# Stepwise mutation of a minibinder against a YopX domain protein

A phenylalanine set in a helix, between a glutamate and a leucine in sequence, is the most distinctive residue of the site examined here. It belongs to a YopX protein domain-containing protein from Bacillota, of which the sequence shown may be a single domain.

Target sequence: MRMKTGKYYIGDPCYVVEDQNDWIKLLEDTNYFENKNQSYKGQPIYCGGTAYGDGCYESNKGKCYGVDAGLLGIMPVEVIDIPETEAEFLGSIETFDKDFDVEIGKGLFIFGDIIIDTRE

Starting minibinder, 75 residues: QRYVPARAYRFTVTGPDGRRHVVRMIAAAPERRREYAESFGATVIVEEIDASEADPDGLNRFMALVRAYRDRLAQ

The predicted pose of the binder on its target:
Amino acid sequence: MRMKTGKYYIGDPCYVVEDQNDWIKLLEDTNYFENKNQSYKGQPIYCGGTAYGDGCYESNKGKCYGVDAGLLGIMPVEVIDIPETEAEFLGSIETFDKDFDVEIGKGLFIFGDIIIDTRE
Amino acid sequence: QRYVPARAYRFTVTGPDGRRHVVRMIAAAPERRREYAESFGATVIVEEIDASEADPDGLNRFMALVRAYRDRLAQ
């Protein structure tokens, strides 16, 4: 998958979708994030399940990501329901200055040069 | 690539208005939850508790509480 240059939230999507009805709809629309192509508010997103469910998972950059819905993903900052400064307490806000590749599957999360391998 | 399991915690949250709330929940990153609440002027004490004491709706209650502080500060 290919994403456009821009600013993105990386983390558990449950923290950044405030409305419960929106959350339920997102789960339904994505088949609980099993679909390869996912969207939220008209923008592509990519989320998936972690290998051990809830917990804290470290990236190759040394940042720990807290997970309370057993999920990790990437969402453009334009579509998250909370301010970027708030989201930084719940995941990370990352700027990609070029288009980048995304790969998610079987507990492996690759967002350009950021790798979160939850299987280890 | 370190994995740390989620555990149960009691969050004692004193808001910027001085009012005190207690939330018991499973949390993956309790210190980041404390920092989040404190970014809006709360004071938070975090104490690990037995998993059987966790409120299954606790995360939702915690997020709603902290976001109420956010919204009051925006007034």

All structures and effects on binding described here came from computational prediction, not from experiment. Each variant was made from, and compared with, the best binder so far, termed the parent sequence.

## 1. P5D/R32K

The starting binder had no reliable pose, so neither loop residue P5 nor R32, in its first helix, had assignable contacts. Introducing P5D/R32K was predicted to lower binding. The variant was also unplaced, leaving the loss unexplained.

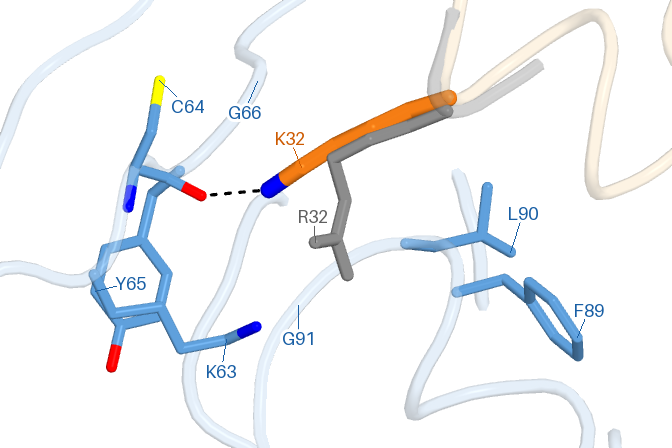
Binder mutation R32K, with the old side chain in gray, the new in orange and target residues, including Y65, F89 and L90, in blue. In every panel, a dashed line is a polar contact in that particular model; some don't hold up in repeat predictions, and the text doesn't count them.

## 2. A6G/R32T

Loop residue A6 lost its methyl group and R32 became a β-branched threonine, neither having known partners. So edited, the binder was expected to bind less strongly. No dependable pose emerged to distinguish the two effects.

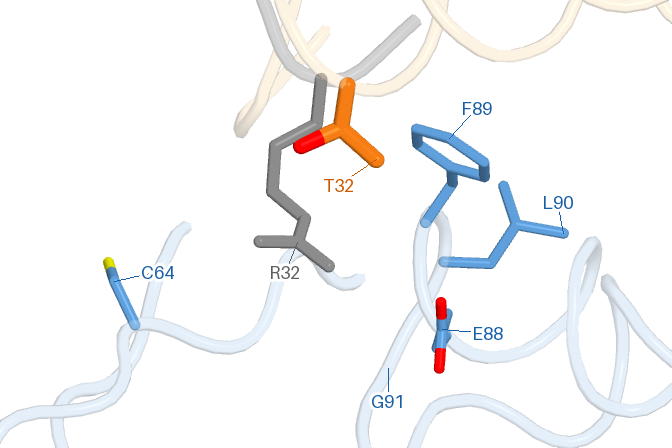
Binder mutation R32T near target E88, F89 and L90.

## 3. Y3E

Y3, in the first strand of the still unplaced binder, exchanged its aromatic ring for a carboxylate. The variant showed reduced predicted binding, with no trustworthy contacts to suggest why.

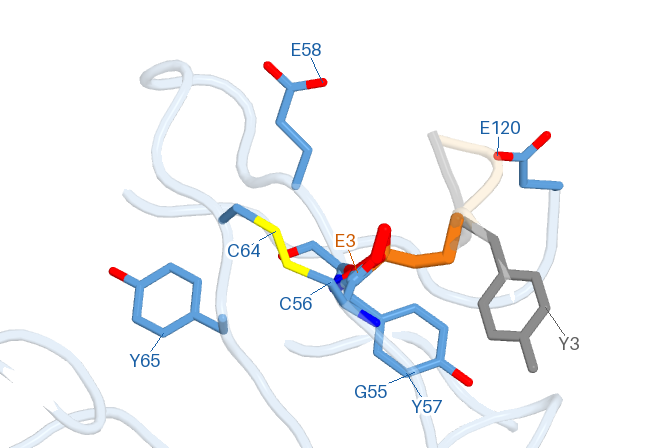
Binder mutation Y3E near target C56, Y57 and E58.

## 4. Q1N/R32S

Terminal Q1 and helical R32, both without defined contacts, were shortened. The pair was modelled as beneficial for binding, and the variant became the parent sequence. The binder now adopted a defined pose, with N1 against target E120 and S32 hydrogen-bonded to the backbone of target F89. A small side chain at position 32 may have let the helix approach the target.

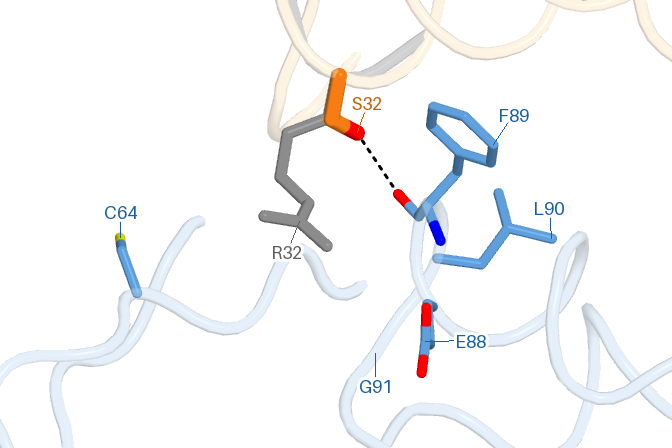
Binder mutation R32S near target E88, F89 and L90.

## 5. N1Q

N1, which lay against target E120, reverted to glutamine. Affinity was estimated to be close to that of the parent sequence, which was retained. Q1 only grazed target E58. Because this variant differed from the starting binder by R32S alone, the serine appeared responsible for the preceding gain.

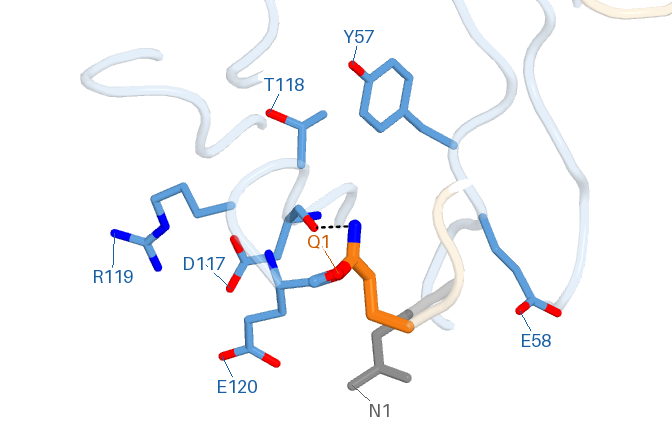
Binder mutation N1Q near target E58 and E120.

## 6. A27P/R70Y

A27, in the third strand, brushed target D68, while R70, in the second helix, formed salt bridges with target E18 and E86. Introducing A27P/R70Y was predicted to lower binding sharply. No reliable pose remained. Tyrosine could not preserve the charge pairing and proline may have distorted the strand, so either could have been responsible.

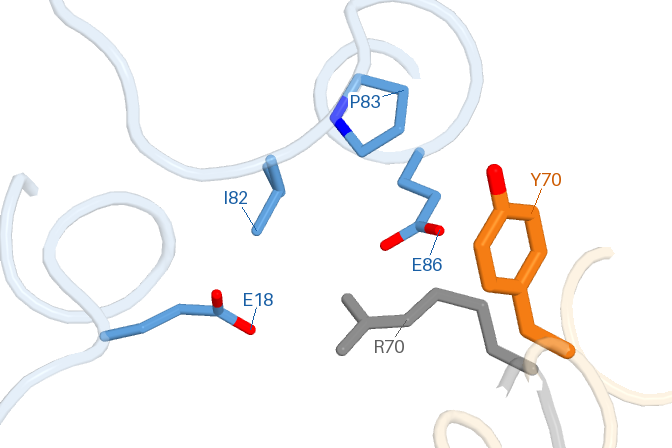
Binder mutation R70Y near target E18, I82 and E86.

## 7. S32A/Y36H

In the first helix, S32 hydrogen-bonded to the backbone of target F89, while Y36 bonded to target E86 and rested against E86, F89 and L90. With alanine and histidine in their places, the binder was expected to bind about as strongly, and the parent sequence was kept.

H36 reproduced the tyrosine's contacts, whereas A32 only skimmed target F89. Binder R33 gained a hydrogen bond to that residue's backbone but lost its interactions with target Y15 and D68. The serine hydroxyl therefore seemed dispensable, at least in this combination.

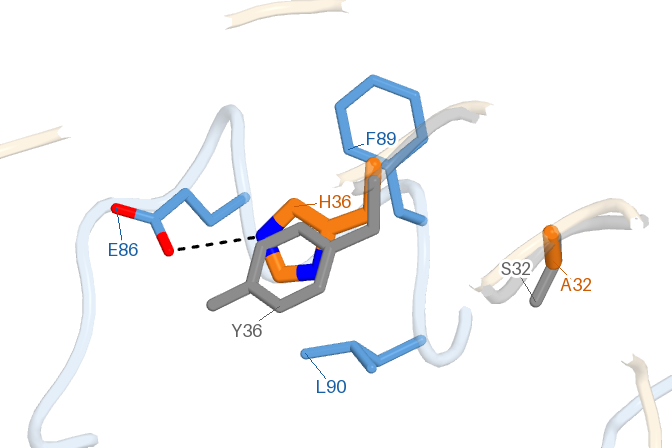
Binder mutations S32A/Y36H with target E86, F89 and L90.

## 8. E35F

E35, which leaned on target F89 from the first helix, became phenylalanine. The variant showed reduced binding in the prediction, and its placement became uncertain. Although two aromatic rings can stack, this position may have been better served by a flexible, polar side chain.

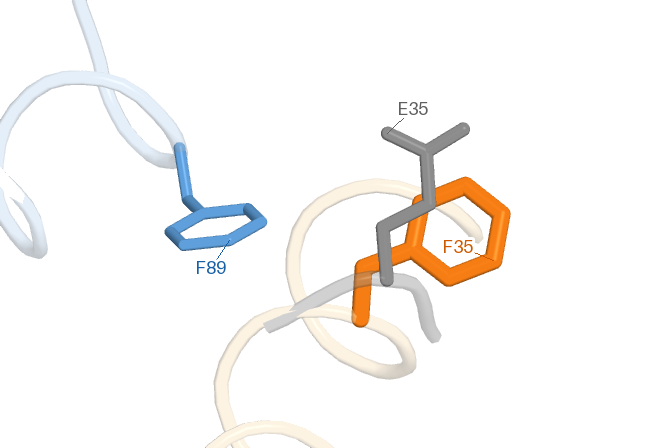
Binder mutation E35F beside target F89.

## 9. Y36W

Y36, hydrogen-bonded to target E86 and seated against E86, F89 and L90, was enlarged to tryptophan. The mutation was predicted to benefit binding and was carried forward. W36 kept those interactions and also reached target Y15. Binder M63 gained contact with the same tyrosine, and binder R33 bonded to the backbone of target G66 and F89. The indole probably covered more of this largely hydrophobic patch while still supplying a hydrogen-bond donor.

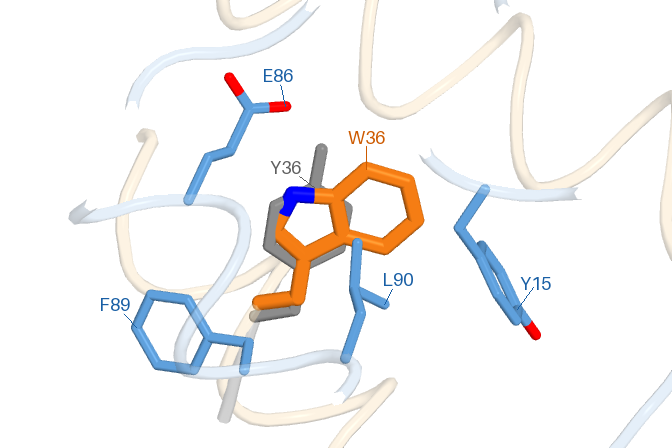
Binder mutation Y36W with target Y15, E86, F89 and L90.

## 10. I26M/A28L

I26, in the third strand, made marginal contact with target D68. Loop residue A28 nestled against target G55, G66 and V67, its backbone hydrogen-bonded to D68. With methionine and leucine substituted, affinity was estimated to be far below that of the parent sequence. The pose was no longer defined, plausibly because leucine could not fit where a methyl group had, although I26M may have contributed.

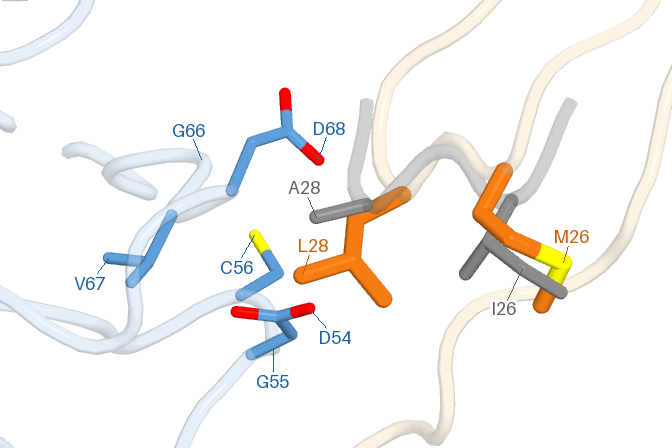
Binder mutations I26M/A28L near target G55, G66, V67 and D68.

## 11. E35Q/W36L

E35 touched target F89, and W36 spanned target Y15, E86, F89 and L90. Introducing E35Q/W36L was predicted to lower binding greatly, and the binder could not be placed with confidence. Leucine lacks both the indole's broad face and its donor for target E86, a likely cost that could not be separated from the lost charge at position 35.

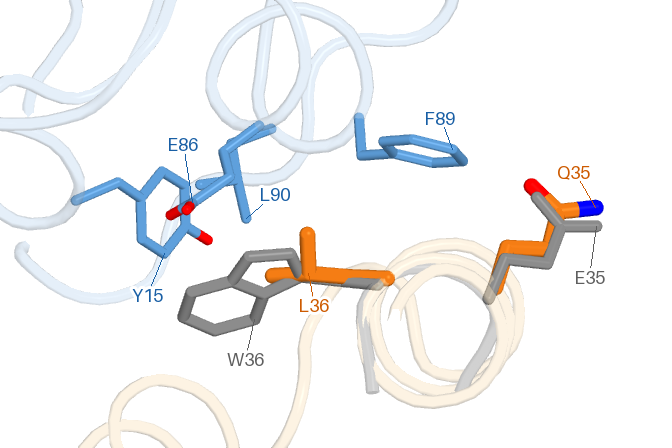
Binder mutations E35Q/W36L near target Y15, E86, F89 and L90.

## 12. A28H/R67Q

A28 sat against target G55, G66 and V67. R67, in the second helix, formed a salt bridge with target E18 and bonded to the backbone of target Y15. With A28H/R67Q, the binder was expected to bind much less strongly. No credible pose survived, consistent with crowding at position 28, loss of the salt bridge, or both.

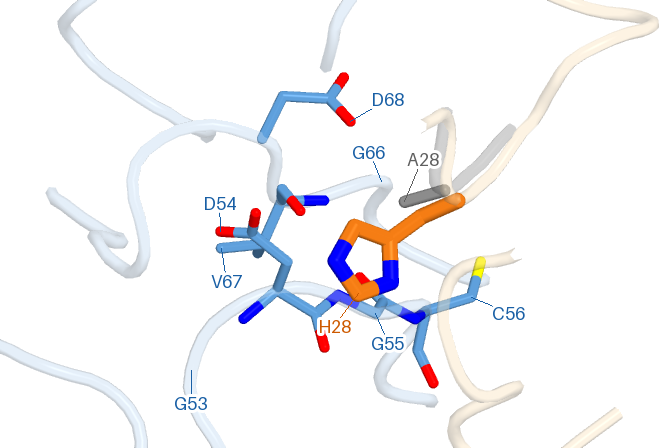
Binder mutation A28H, laid onto the parent's pose, near target G55, G66, V67 and D68.

## 13. V4F

V4, in the first strand, shared a backbone hydrogen bond with target C56. The phenylalanine variant showed essentially unchanged predicted binding and was not adopted. F4 kept the bond and added contacts with target C56 and C64, suggesting that extra packing here offered little.

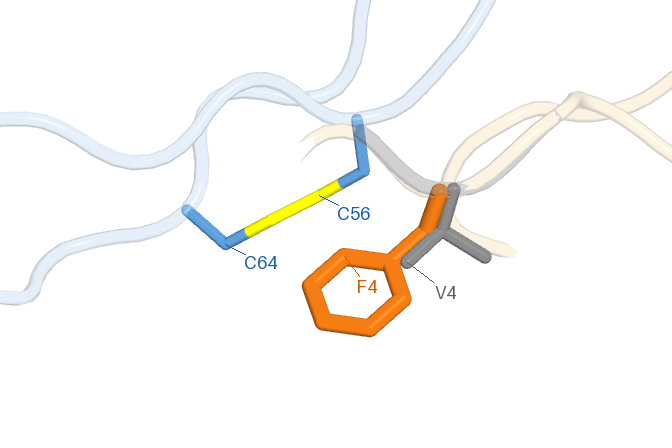
Binder mutation V4F with target C56 and C64.

## 14. V4Y/W36F

V4, paired with target C56, became tyrosine, and W36, hydrogen-bonded to target E86, became phenylalanine. The combination was modelled as strongly detrimental to binding and gave no settled pose. Unlike tyrosine, histidine and tryptophan, phenylalanine cannot donate a side-chain hydrogen bond. This made W36F the likelier cause, particularly as position 4 had tolerated a ring, but V4Y was not tested alone.

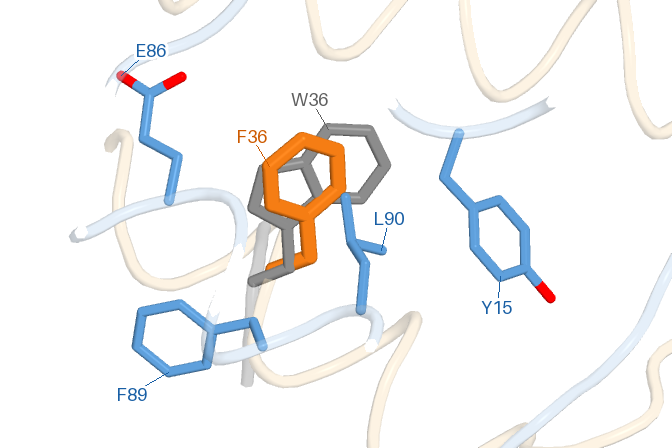
Binder mutation W36F near target Y15, E86, F89 and L90.

## 15. Y3V/V4I

Y3 lay against target Y52 and Y57 and bonded to the backbone of D54, while V4 paired with target C56. The Y3V/V4I variant's affinity was estimated to be lower than that of the parent sequence. I4 preserved the pairing, but V3 reached only target Y57, and binder A28 lost contact with target V67. The missing tyrosine interactions offered the simplest explanation, although the mutations were not separated.

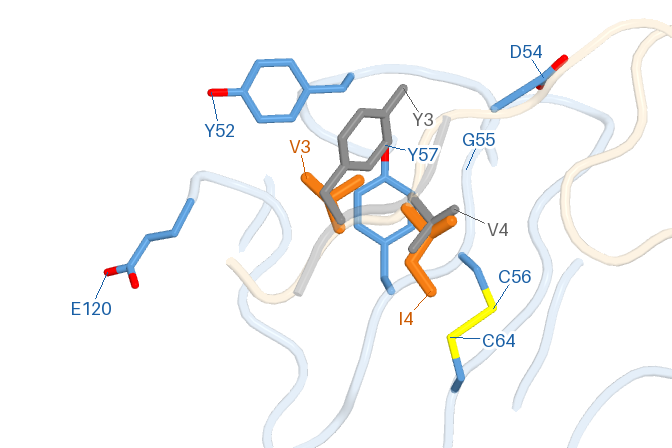
Binder mutations Y3V/V4I with target Y52, D54, C56 and Y57.

## 16. N1Q/V4T

N1 rested on target E120, and V4 met target C56 through its backbone. Introducing N1Q/V4T was predicted to raise binding, and both mutations were kept. Q1 lightly touched target E58, and T4 maintained the backbone bond. The earlier neutrality of N1Q pointed toward threonine, a polar residue well suited to strands, but the contacts did not explain the gain.

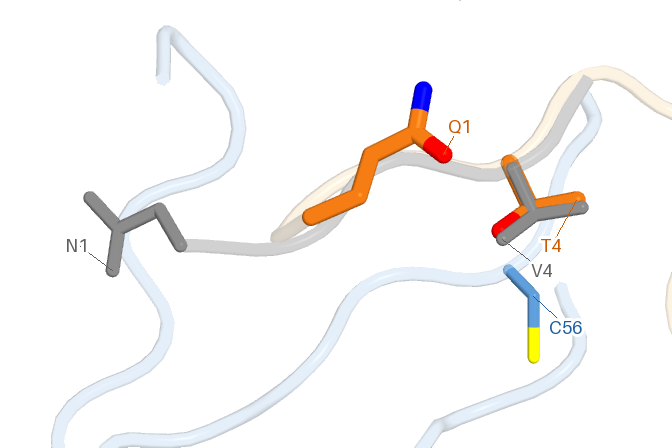
Binder mutations N1Q/V4T with target C56, the old binder laid onto the new pose.

## 17. T4S/R70I

T4 paired with target C56, and R70 bridged target E18 and E86. With serine and isoleucine at these positions, the binder was expected to bind far less strongly. Its placement became unreliable, as in the other variant lacking R70. Two carboxylates left without their cation were a plausible cause, although each variant carried a second mutation.

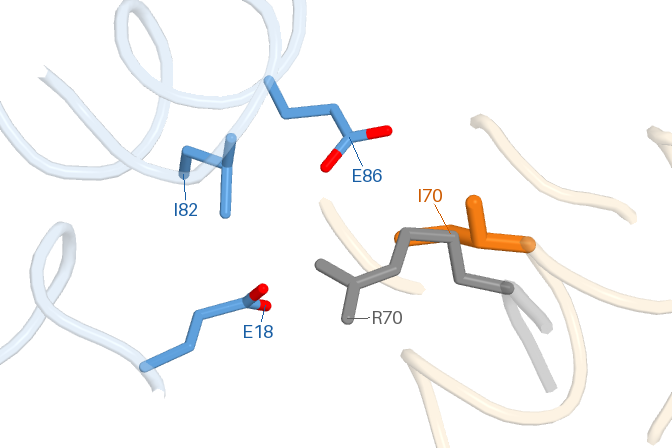
Binder mutation R70I near target E18, I82 and E86.

## 18. R33L

R33, in the first helix, formed a salt bridge with target D68, contacted Y15 and L90, and hydrogen-bonded to Y15 and the backbone of G66 and F89. Its replacement by leucine was predicted to be beneficial for binding and was retained. L33 made only slight contact with target L90, so the contacts did not account for the improvement. The cost of desolvating and immobilizing arginine may have outweighed its bonds.

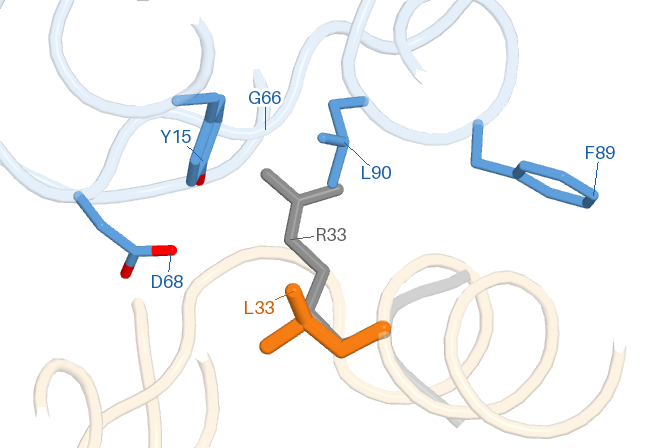
Binder mutation R33L with target Y15, G66, D68, F89 and L90.

## The resulting design and the target's preferences

The best design was variant 18, which differed from the start by V4T/R32S/R33L/Y36W. It was predicted to bind far better than the starting binder, through a confidently modelled interface.

Final sequence: QRYTPARAYRFTVTGPDGRRHVVRMIAAAPESLREWAESFGATVIVEEIDASEADPDGLNRFMALVRAYRDRLAQ

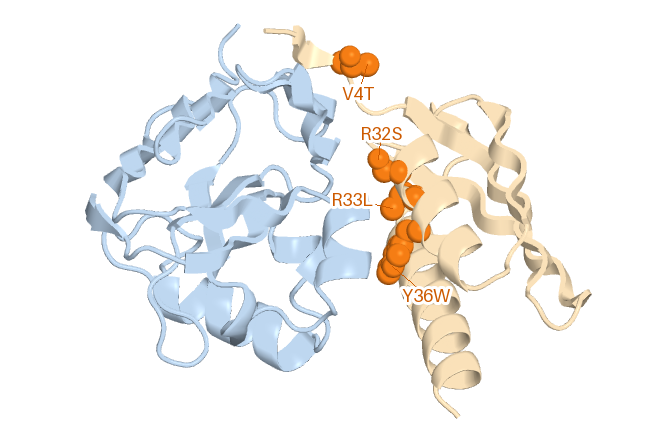
The final complex, with the target in pale blue, the binder in pale orange and side chains differing from the start as orange spheres.

Along the target's strand, the predictions favored backbone pairing of binder R2 and T4 with target E58 and C56, and a tyrosine at binder position 3 against target Y52 and Y57. Nearby, alanine at position 28 suited the close approach to target G55, G66 and V67.

At target E86, F89 and L90, they favored an aromatic hydrogen-bond donor at binder position 36, with tryptophan the best of those tried. In the same helix, serine or alanine suited position 32, glutamate was preferred to phenylalanine at 35, and leucine to arginine at 33. In the second helix, binder M63 covered target Y15, R67 paired with target E18, and R70 with both E18 and E86.

The predictions argued against bulk at position 28, removal of the ring at 3, loss of the donor at 36 and neutral replacements at 67 or 70, although most of this evidence came from paired mutations.